Student: The target is an ASCH domain-containing protein from Methanobacteriaceae: MAKIAFYRVSGSKKKDKLIEVDDKYIGLQNRREGALIVKFRGPEDDLMEIHDFFQALDDAESVPVDIDSTGPVEYYFRGISPLSDETDEGLPIKTFDVTLQLRRELL

The starting antibody Fv, numbered sequentially along each chain, is: VH: QVQLQQSAAELARPGASVKMSCKASGYTFTDYDMHWVKQRPGQGLEWIGYIDPENGKTEYNQNFKDKTTLTADKSSSTAYMQLNSLTSEDSAVYYCARQGLRGKLTYWGQGTLVTVSA VL: DIVLTQSPASLAVSLGQRATISCRASESLDKYDYDYLNWFQQTPGQPPKLLIYGASRLHSGVPARFSGSGSGTDFSLNIHPMEEDDTAMYFCQQSSKRPLTFGGGTKLEIK

The two are predicted to dock like this:
Amino acid sequence: MAKIAFYRVSGSKKKDKLIEVDDKYIGLQNRREGALIVKFRGPEDDLMEIHDFFQALDDAESVPVDIDSTGPVEYYFRGISPLSDETDEGLPIKTFDVTLQLRRELL
Amino acid sequence: QVQLQQSAAELARPGASVKMSCKASGYTFTDYDMHWVKQRPGQGLEWIGYIDPENGKTEYNQNFKDKTTLTADKSSSTAYMQLNSLTSEDSAVYYCARQGLRGKLTYWGQGTLVTVSA
Amino acid sequence: DIVLTQSPASLAVSLGQRATISCRASESLDKYDYDYLNWFQQTPGQPPKLLIYGASRLHSGVPARFSGSGSGTDFSLNIHPMEEDDTAMYFCQQSSKRPLTFGGGTKLEIK
């Protein structure tokens, strides 16, 4: 089962420096021109937990990403969408997007 | 809303087998692992194992590995647990529970009572 | 296997007062600053109901009078103010390591 691990150094004092997200919560991931765009999908409670992890990040904060235990690759946080409602096979789900970038542009 | 509907209580004799069901609704059945938990009166809660309904992968608590078989039917959105070679120690309520993020057991079925008596 | 030791085994609390239940783990439940400790409520004849996850995070729909604290190996569940509907069994549960394990439970009732 594939997993994506997202790390943060954390500007928050909360304990939570890693979230591992199973492939079941990943609707789509796309790499374009040094950006990684991840669409998360699933039930509201789990999606809120994932969303909260990213919501606490500052622009350009380091977010190393390890896809399938192949080793972490450093990205920088660029954006998060609000939670949106969607339908999957007639059932309600939540979705949101996170945009990460390989290179800093404004630091 | 997420619902896990478990099958009716079972009365069985020692040495028999029983197979109980857990029918899921309100979510995509194959997207989440299904766990099973045993509760004996006065003995607390014991984790039995889980099944990934997408591919049938299982993991068992070593204490239950030779006692139980977990299966799932995608077409009916139903998880099953079979208990073999029943003894009085198997008399308990058995719950199914759907796993959420970080392994938390968010939704539970109502339980199936198994009573083993000679 | 990770052993979770709850105390007390039984607790009676007056309406409106504070109930405190402790859970101690035989090894740290922390991984990357997240504590894999959950709290469940179980009323007679009902399945367990998730209250708290990650030691201190309130599950959706759970009243704010429930709170969790602690880290590493020592955890607490607090209920304040105590209400009649809070009479139940309470369990801690860890998901840090397989097999998943539960505390022995605490019976909470109105004094």
């Amino acid at each position: 089962m594939a997993k994506i691990a997202f790390y943060r150094v954390s500007g928050s004092k909360k304990k939570d420096k890693l979230i591992e997200v199973d492939d079941k919560y990943i609707g789509l991931q796309n790499r374009r021109e040094g950006a990684l765009i991840v669409k998360f999908r699933g039930p509201e409670d789990d999606l809120m937990e994932i969303h909260d992890f990213f919501q606490a990040l500052d622009d350009a904060e380091s977010v190393p990403v390890d896809i399938d235990s192949t080793g972490p690759v450093e990205y920088y946080f660029r954006g998060i969408s609000p939670l949106s409602d969607e339908t999957d096979e007639g059932l309600p789900i939540k979705t949101f997007d996170v945009t990460l970038q390989l290179r800093r542009e404004l630091l | 809303q997420v619902q896990l509907q478990q099958s009716a209580a079972e009365l069985a004799r020692p040495g028999a087998s029983v197979k109980m069901s857990c029918k899921a609704s309100g979510y995509t059945f194959t997207d989440y692992d299904m766990h099973w938990v045993k509760q004996r009166p006065g003995q607390g809660l014991e984790w039995i194992g889980y099944i990934d309904p997408e591919n049938g992968k299982t993991e068992y608590n070593q204490n239950f590995k030779d006692k139980t078989t977990l299966t799932a039917d995608k077409s009916s959105s139903t998880a099953y647990m079979q208990l073999n070679s029943l003894t009085s120690e198997d008399s308990a309520v058995y719950y199914c529970a759907r796993q959420g993020l970080r392994g938390k057991l968010t939704y539970w079925g109502q339980g199936t009572l198994v009573t083993v008596s000679a | 296997d990770i052993v979770l030791t709850q105390s007390p085994a039984s607790l009676a609390v007056s309406l409106g007062q504070r109930a405190t239940i402790s859970c101690r783990a035989s090894e740290s439940l922390d991984k990357y600053d997240y504590d894999y400790l959950n709290w469940f409520q179980q009323t007679p004849g009902q399945p367990p109901k998730l209250l708290i996850y990650g030691a201190s995070r309130l599950h959706s729909g759970v009243p704010a009078r429930f709170s969790g604290s602690g880290s590493g190996t020592d955890f607490s569940l607090n209920i304040h103010p105590m209400e009649e509907d809070d009479t139940a069994m309470y369990f801690c549960q860890q998901s840090s390591k397989r097999p998943l394990t539960f505390g022995g439970g605490t019976k909470l009732e109105i004094k």

Tutor: Every structure and outcome here is a computed prediction, and none is a measurement.

Student: What happens with leucine in place of heavy Gly100 and valine in place of heavy Leu101?

Tutor: Predicted affinity falls sharply. In the parent, heavy Leu101 in CDR-H3 lies against target Tyr25, Asp46, Glu49 and Ile50, while heavy Gly100 only grazes the first two. The mutant has no reliable pose, but leucine may crowd the loop, and the shorter valine may reach less of that surface.

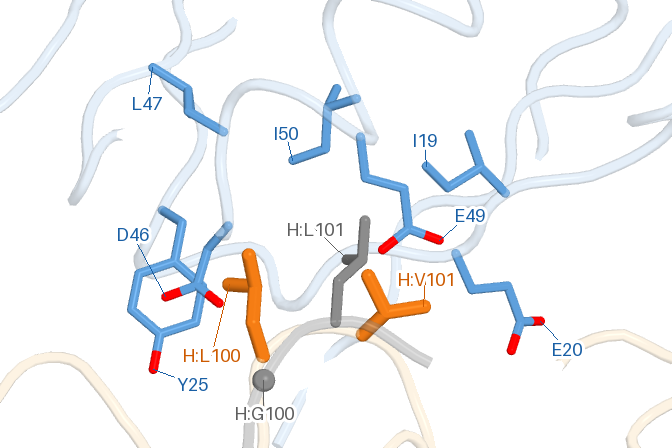
Valine in place of heavy Leu101 and leucine in place of heavy Gly100, with old side chains gray, new ones orange and target residues, including Tyr25 and Asp46, blue. In every panel, a dashed line is a polar contact in that particular model; a bond that most other predictions lack is treated as absent in the text.

Student: What about isoleucine in place of heavy Thr28 and phenylalanine in place of heavy Leu101?

Tutor: Predicted affinity rises, and this mutant becomes the parent. Phenylalanine keeps leucine's contacts, including backbone hydrogen bonds to target Tyr25 and Asp46, and also reaches target Ile19 and Val21. Isoleucine rests against target Asp88 and Glu89, where threonine made little contact. Fuller packing from either edit plausibly outweighs the losses, which include both salt bridges of heavy Arg102.

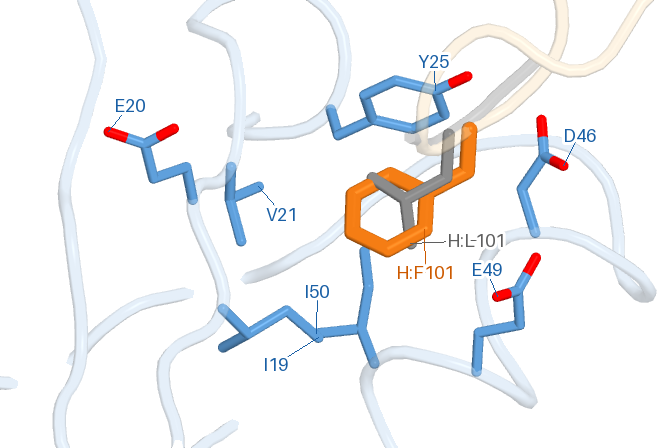
Phenylalanine in place of heavy Leu101, with target Ile19, Val21, Tyr25 and Ile50.

Student: And valine in place of heavy Gly100, with arginine in place of light Tyr53?

Tutor: There is a large fall in predicted affinity. Light Tyr53 lies against target Glu49, so arginine might seem a good match, but no dependable pose emerges to show its contacts. Losing the ring or putting a branched side chain at heavy position 100 could be responsible.

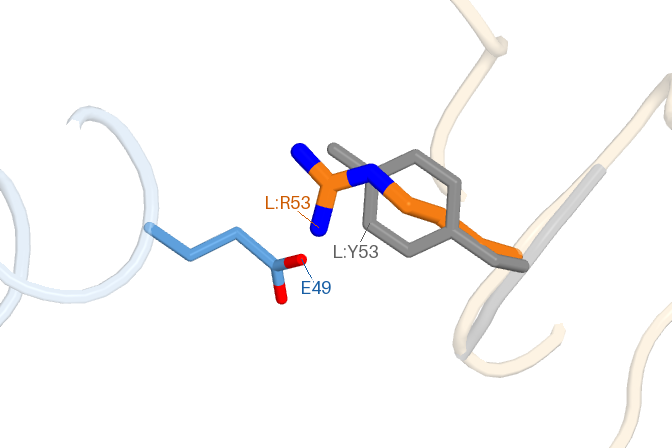
Arginine in place of light Tyr53, overlaid on the parent's pose beside target Glu49.

Student: How about arginine in place of both light Asp30 and light Tyr32?

Tutor: Predicted affinity falls. Light Arg32 forms a salt bridge with target Glu20 and a hydrogen bond with target Tyr7, but gives up tyrosine's packing against target Asp16 and Lys17. Light Arg30 finds no lasting partner, and light Asp33 loses its bridge to target Lys17. Although bridges form elsewhere, extra positive charge may suit this lysine-rich target loop poorly.

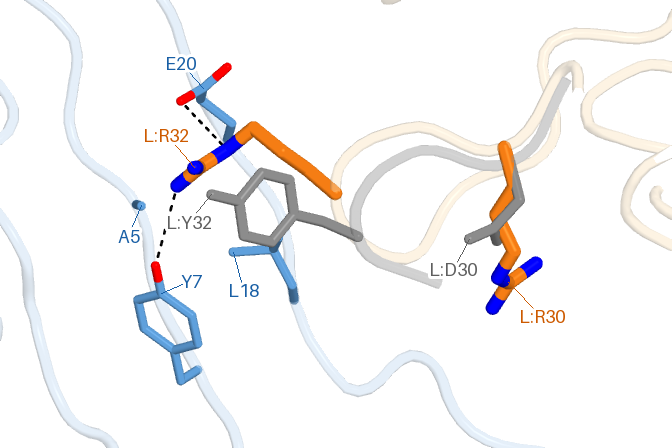
Arginine in place of light Asp30 and Tyr32, with the parent overlaid on the new pose near target Tyr7, Leu18 and Glu20.

Student: What of asparagine in place of heavy Phe101 and lysine in place of light Tyr32?

Tutor: Predicted affinity falls steeply, and the mutant cannot be placed reliably. Both edits remove an aromatic ring from the interface. A small polar asparagine is probably a poor cover for the hydrophobic target residues Ile19, Val21 and Ile50.

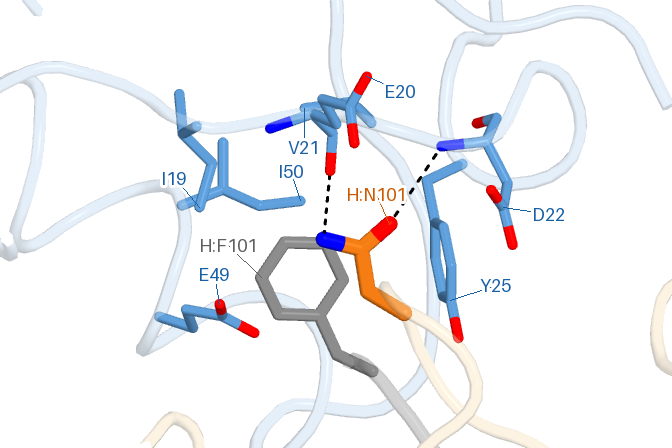
Asparagine in place of heavy Phe101, near target Ile19, Val21 and Ile50.

Student: And lysine in place of heavy Phe101, with asparagine in place of light His59?

Tutor: Again predicted affinity falls a long way, with no trustworthy pose. Light His59 only brushes target Asp45, so I suspect the lost phenylalanine. Target Asp46 and Glu49 might attract lysine, but burying its charge against their hydrophobic neighbours would be costly.

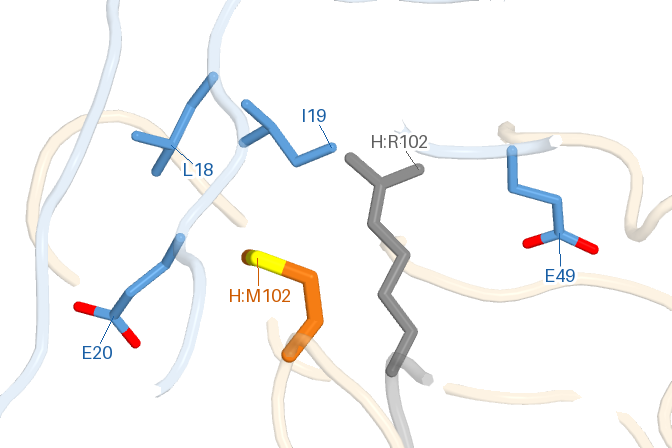
Arginine at heavy position 102 is shown with methionine in its place, near target Leu18, Ile19 and Glu20.

Student: What does methionine in place of heavy Arg102 do, together with tryptophan in place of heavy Tyr107?

Tutor: The pair brings a steep fall in predicted affinity and leaves the pose uncertain. In the parent, heavy Arg102 donates a hydrogen bond to the backbone of target Leu18, which methionine's side chain cannot do. Heavy Tyr107 has no stable contact, though a larger ring could still disturb the loop.

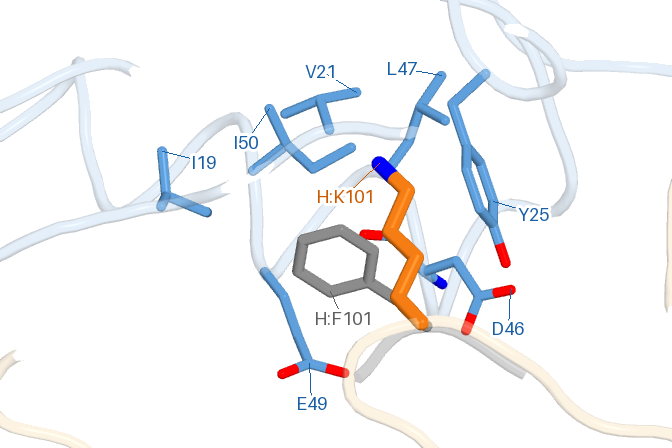
Lysine in place of heavy Phe101, overlaid on the parent's pose near target Tyr25, Asp46 and Glu49.

Student: What follows from histidine in place of heavy Tyr32 and valine in place of light Tyr32?

Tutor: Predicted affinity rises, making this the new parent. Histidine keeps tyrosine's packing against target Tyr25 and Pro43, while valine retains only the contact with target Leu18. Heavy Arg102 and light Arg57 now form salt bridges with target Asp16, and heavy Thr30 gains a backbone hydrogen bond to target Lys24. Smaller side chains may let these neighbours settle closer, though neither edit can be credited alone.

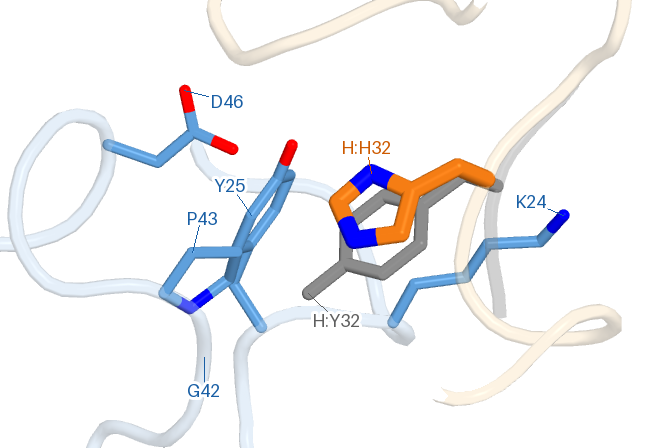
Histidine in place of heavy Tyr32, with target Lys24, Tyr25 and Pro43.

Student: How about glycine in place of heavy Pro53 and aspartate in place of heavy Arg102?

Tutor: Predicted affinity falls greatly, and no convincing pose remains. Aspartate would put a negative charge near target Asp16, arginine's former partner, so repulsion is plausible. Heavy Pro53 hardly meets target Lys24, but glycine could loosen its loop.

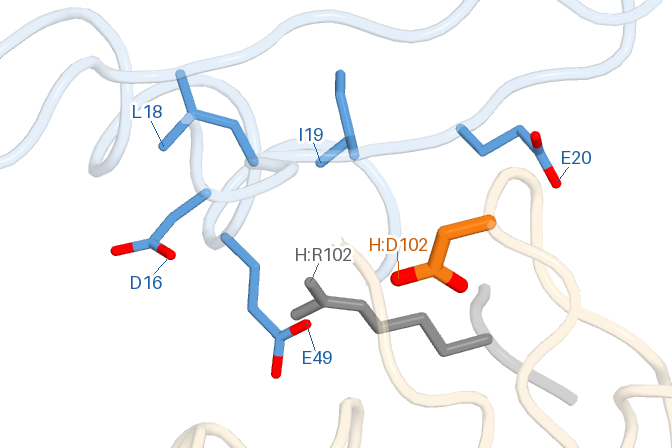
Aspartate in place of heavy Arg102, near target Asp16, Leu18 and Glu49.

Student: And glutamine in place of heavy Thr30, with isoleucine in place of light Asp33?

Tutor: The fall in predicted affinity is large. Glutamine exchanges the backbone hydrogen bond to target Lys24 for a hydrogen bond to target Glu89. Isoleucine touches target Lys14 and Lys17 but cannot keep aspartate's salt bridge to the latter, suggesting that packing is a poor substitute for charge there.

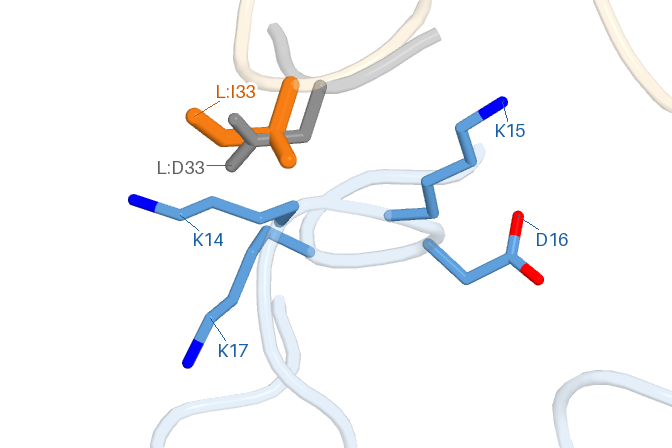
Isoleucine in place of light Asp33, beside target Lys14, Lys15 and Lys17.

Student: What about phenylalanine in place of both heavy His32 and light His59?

Tutor: Predicted affinity falls sharply. Heavy Phe32 still meets target Tyr25 and Pro43, and light Phe59 makes fuller contact with target Asp45. Heavy Thr30 loses its hydrogen bond to target Lys24, but the contacts do not explain so large a fall.

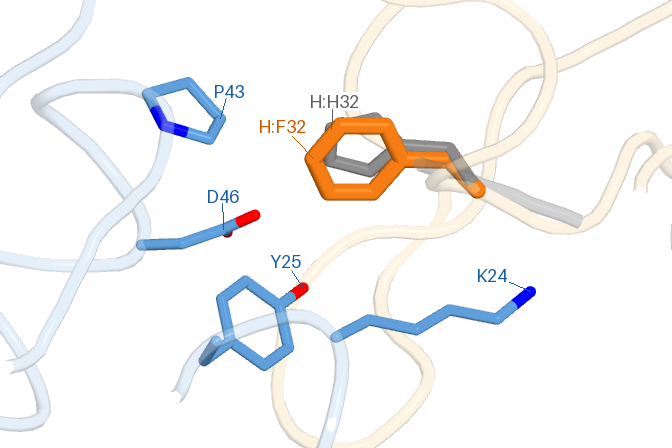
Phenylalanine in place of heavy His32, with target Tyr25 and Pro43.

Student: What comes of methionine in place of heavy Asp52 and proline in place of heavy Arg102?

Tutor: Predicted affinity falls far below the parent's, without a credible pose. The edits remove the charges that pair with target Lys24 and Asp16, respectively. Proline also cannot donate a hydrogen bond to target Leu18 and may distort CDR-H3.

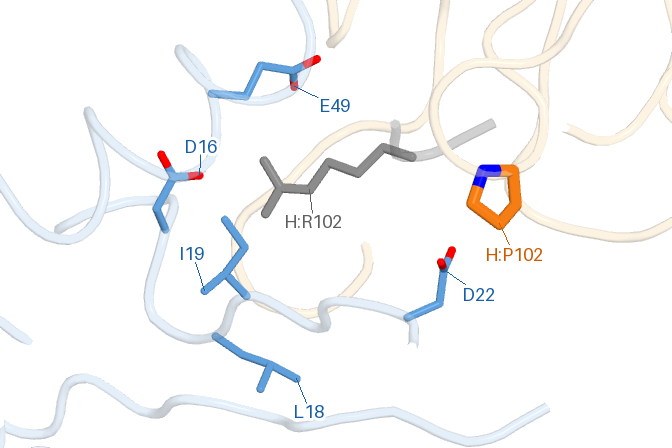
Proline in place of heavy Arg102, overlaid on the parent's pose near target Asp16 and Leu18.

Student: Suppose we have serine in place of heavy Thr30, phenylalanine in place of heavy Asp31, proline in place of heavy Gly100 and serine in place of light Asp33?

Tutor: Predicted affinity falls heavily. Heavy Ser30 and Pro100 keep the earlier contacts, and heavy Phe31 spreads over target Lys24, Tyr25, Gly42 and Pro43. However, three salt bridges disappear: heavy Asp31 to target Arg41, light Asp33 to target Lys17, and heavy Lys104 to target Asp46. The added packing apparently cannot compensate.

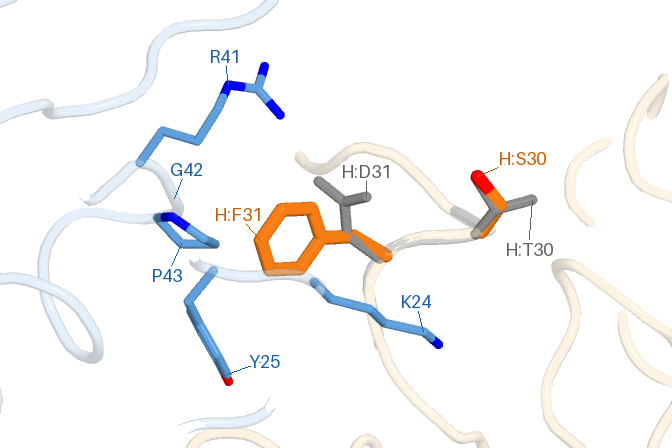
Phenylalanine in place of heavy Asp31 and serine in place of heavy Thr30, near target Lys24 and Arg41.

Student: And, all in the heavy chain, threonine in place of Ile28, asparagine in place of Asp52, aspartate in place of Gly100 and leucine in place of Phe101?

Tutor: A large fall in predicted affinity follows, with the pose unresolved. This undoes an earlier favorable pair, neutralizes a partner of target Lys24 and puts an acid near target Asp46. Any of these could contribute.

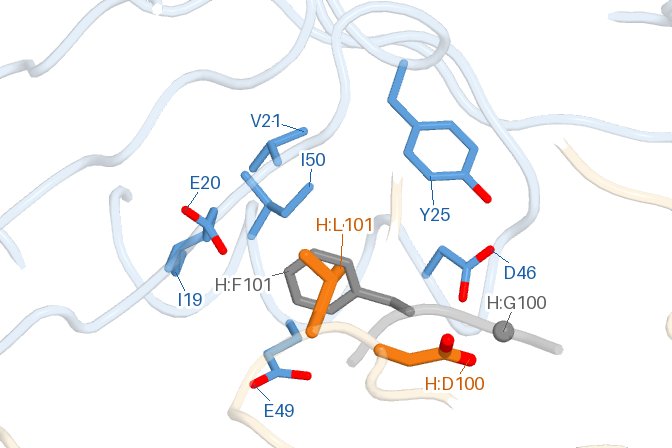
Leucine in place of heavy Phe101 and aspartate in place of heavy Gly100, near target Tyr25 and Asp46.

Student: What about phenylalanine in place of heavy His32, threonine in place of heavy Asp52, glutamate in place of heavy Pro53 and methionine in place of light Tyr34?

Tutor: Predicted affinity falls steeply. Phenylalanine adds packing against target Lys24, and methionine against target Lys15, but threonine and glutamate find no steady partners. Target Lys24 loses its salt bridges to both heavy Asp52 and Asp33, and target Asp16 loses its bridge to heavy Arg102, which probably matters more.

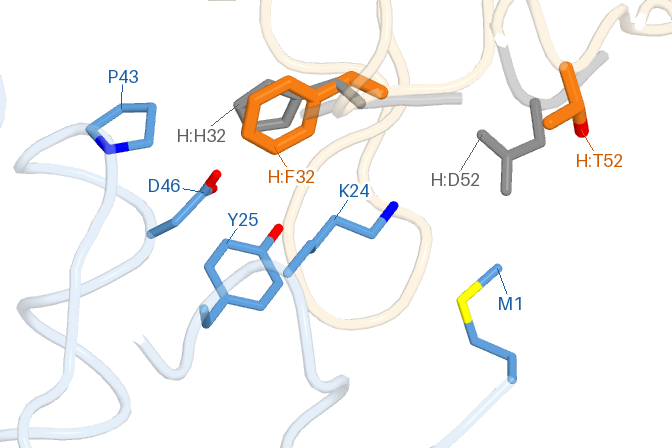
Phenylalanine in place of heavy His32 and threonine in place of heavy Asp52, with target Lys24 and Tyr25.

Student: How does methionine in place of heavy Arg102 fare with asparagine in place of light Tyr53?

Tutor: Predicted affinity falls by a wide margin, and the pose shifts. Methionine trades arginine's bonds to target Asp16 and Leu18 for contacts with target Ile19 and Glu20. Asparagine loses tyrosine's packing against target Glu49, and heavy Phe101 and Lys104 lose their bonds to target Asp46.

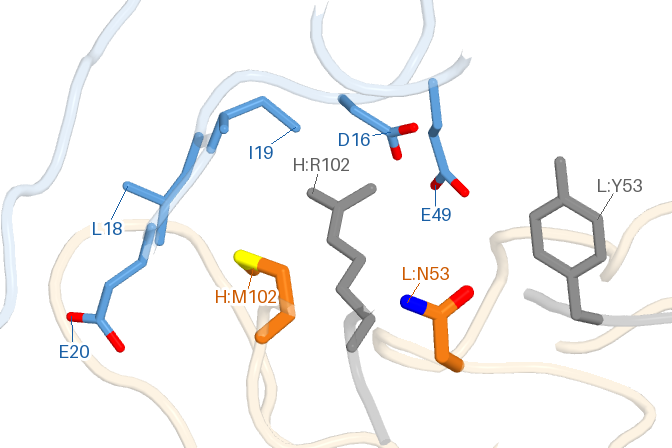
Methionine in place of heavy Arg102 and asparagine in place of light Tyr53, near target Asp16, Glu20 and Glu49.

Student: And leucine in place of heavy Tyr27, with glutamine in place of heavy Arg102?

Tutor: Here too predicted affinity falls sharply. Leucine, like tyrosine, only skims target Leu91. Glutamine moves to target Ile19 and Glu20 as methionine does, and the same bonds to target Asp46 vanish. This suggests that arginine helps position the whole loop, and that polarity alone is not enough.

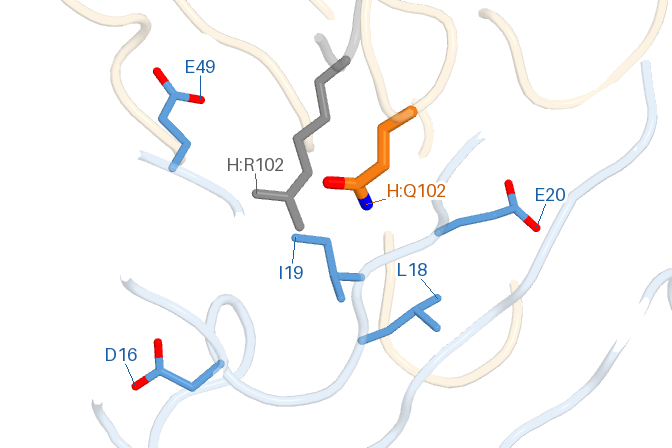
Glutamine in place of heavy Arg102, near target Asp16, Ile19 and Glu20.

Student: What happens with lysine in place of heavy Glu54, serine in place of heavy Gly100, alanine in place of light Val32 and tyrosine in place of light His59?

Tutor: Predicted affinity rises, and all four edits are kept. Alanine still rests against target Leu18, serine and tyrosine remain marginal contacts, and lysine has no regular partner. Heavy Thr30 and Lys104 even lose their bonds to target Lys24 and Asp46, respectively, so the contacts leave this gain unexplained.

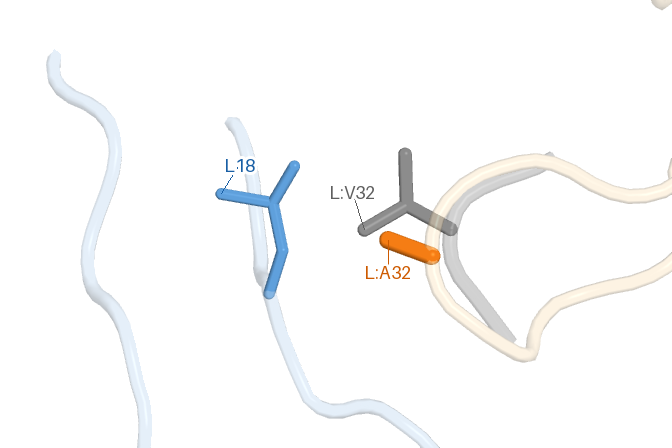
Alanine in place of light Val32, beside target Leu18.

Student: Which design is best overall?

Tutor: That mutant, whose predicted affinity is far above the starting design's: VH: QVQLQQSAAELARPGASVKMSCKASGYIFTDHDMHWVKQRPGQGLEWIGYIDPKNGKTEYNQNFKDKTTLTADKSSSTAYMQLNSLTSEDSAVYYCARQSFRGKLTYWGQGTLVTVSA VL: DIVLTQSPASLAVSLGQRATISCRASESLDKADYDYLNWFQQTPGQPPKLLIYGASRLYSGVPARFSGSGSGTDFSLNIHPMEEDDTAMYFCQQSSKRPLTFGGGTKLEIK

It carries heavy Ile28, His32, Lys54, Ser100 and Phe101, plus light Ala32 and Tyr59, and its interface is modelled with confidence.

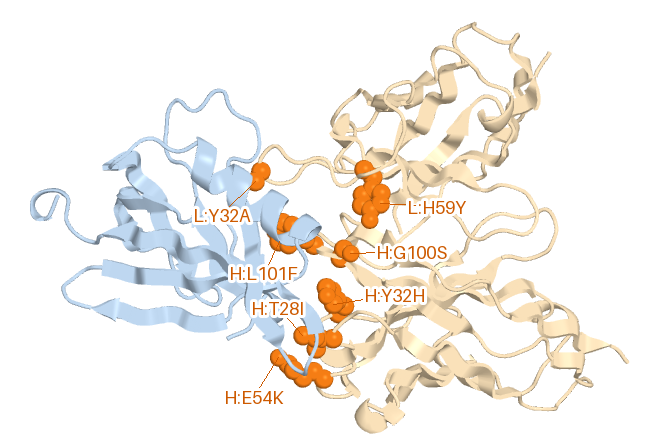
The final complex, with the target pale blue, the binder pale orange and side chains that differ from the start as orange spheres.

Student: So what does this target want from a binder?

Tutor: The edits come in groups, so lessons about single positions are inferences. The predictions favor phenylalanine at heavy 101, covering target Ile19, Val21, Tyr25 and Ile50, and arginine at heavy 102, reaching target Asp16 and the Leu18 backbone.

Around that core they favor complementary charges: heavy Asp31 for target Arg41, heavy Asp33 and Asp52 for target Lys24, light Asp33 for target Lys17, heavy Lys104 for target Glu49, and light Arg57 for target Asp16. Further packing comes from heavy Ile28 and His32, light Tyr53, and a small nonpolar residue at light 32.

They argue against polar or charged residues at heavy 101, replacing heavy Arg102, positive charge at light 32, phenylalanine at heavy 32, and trading salt bridges for packing. At heavy 100 they favor glycine or serine over anything bulky, rigid or acidic.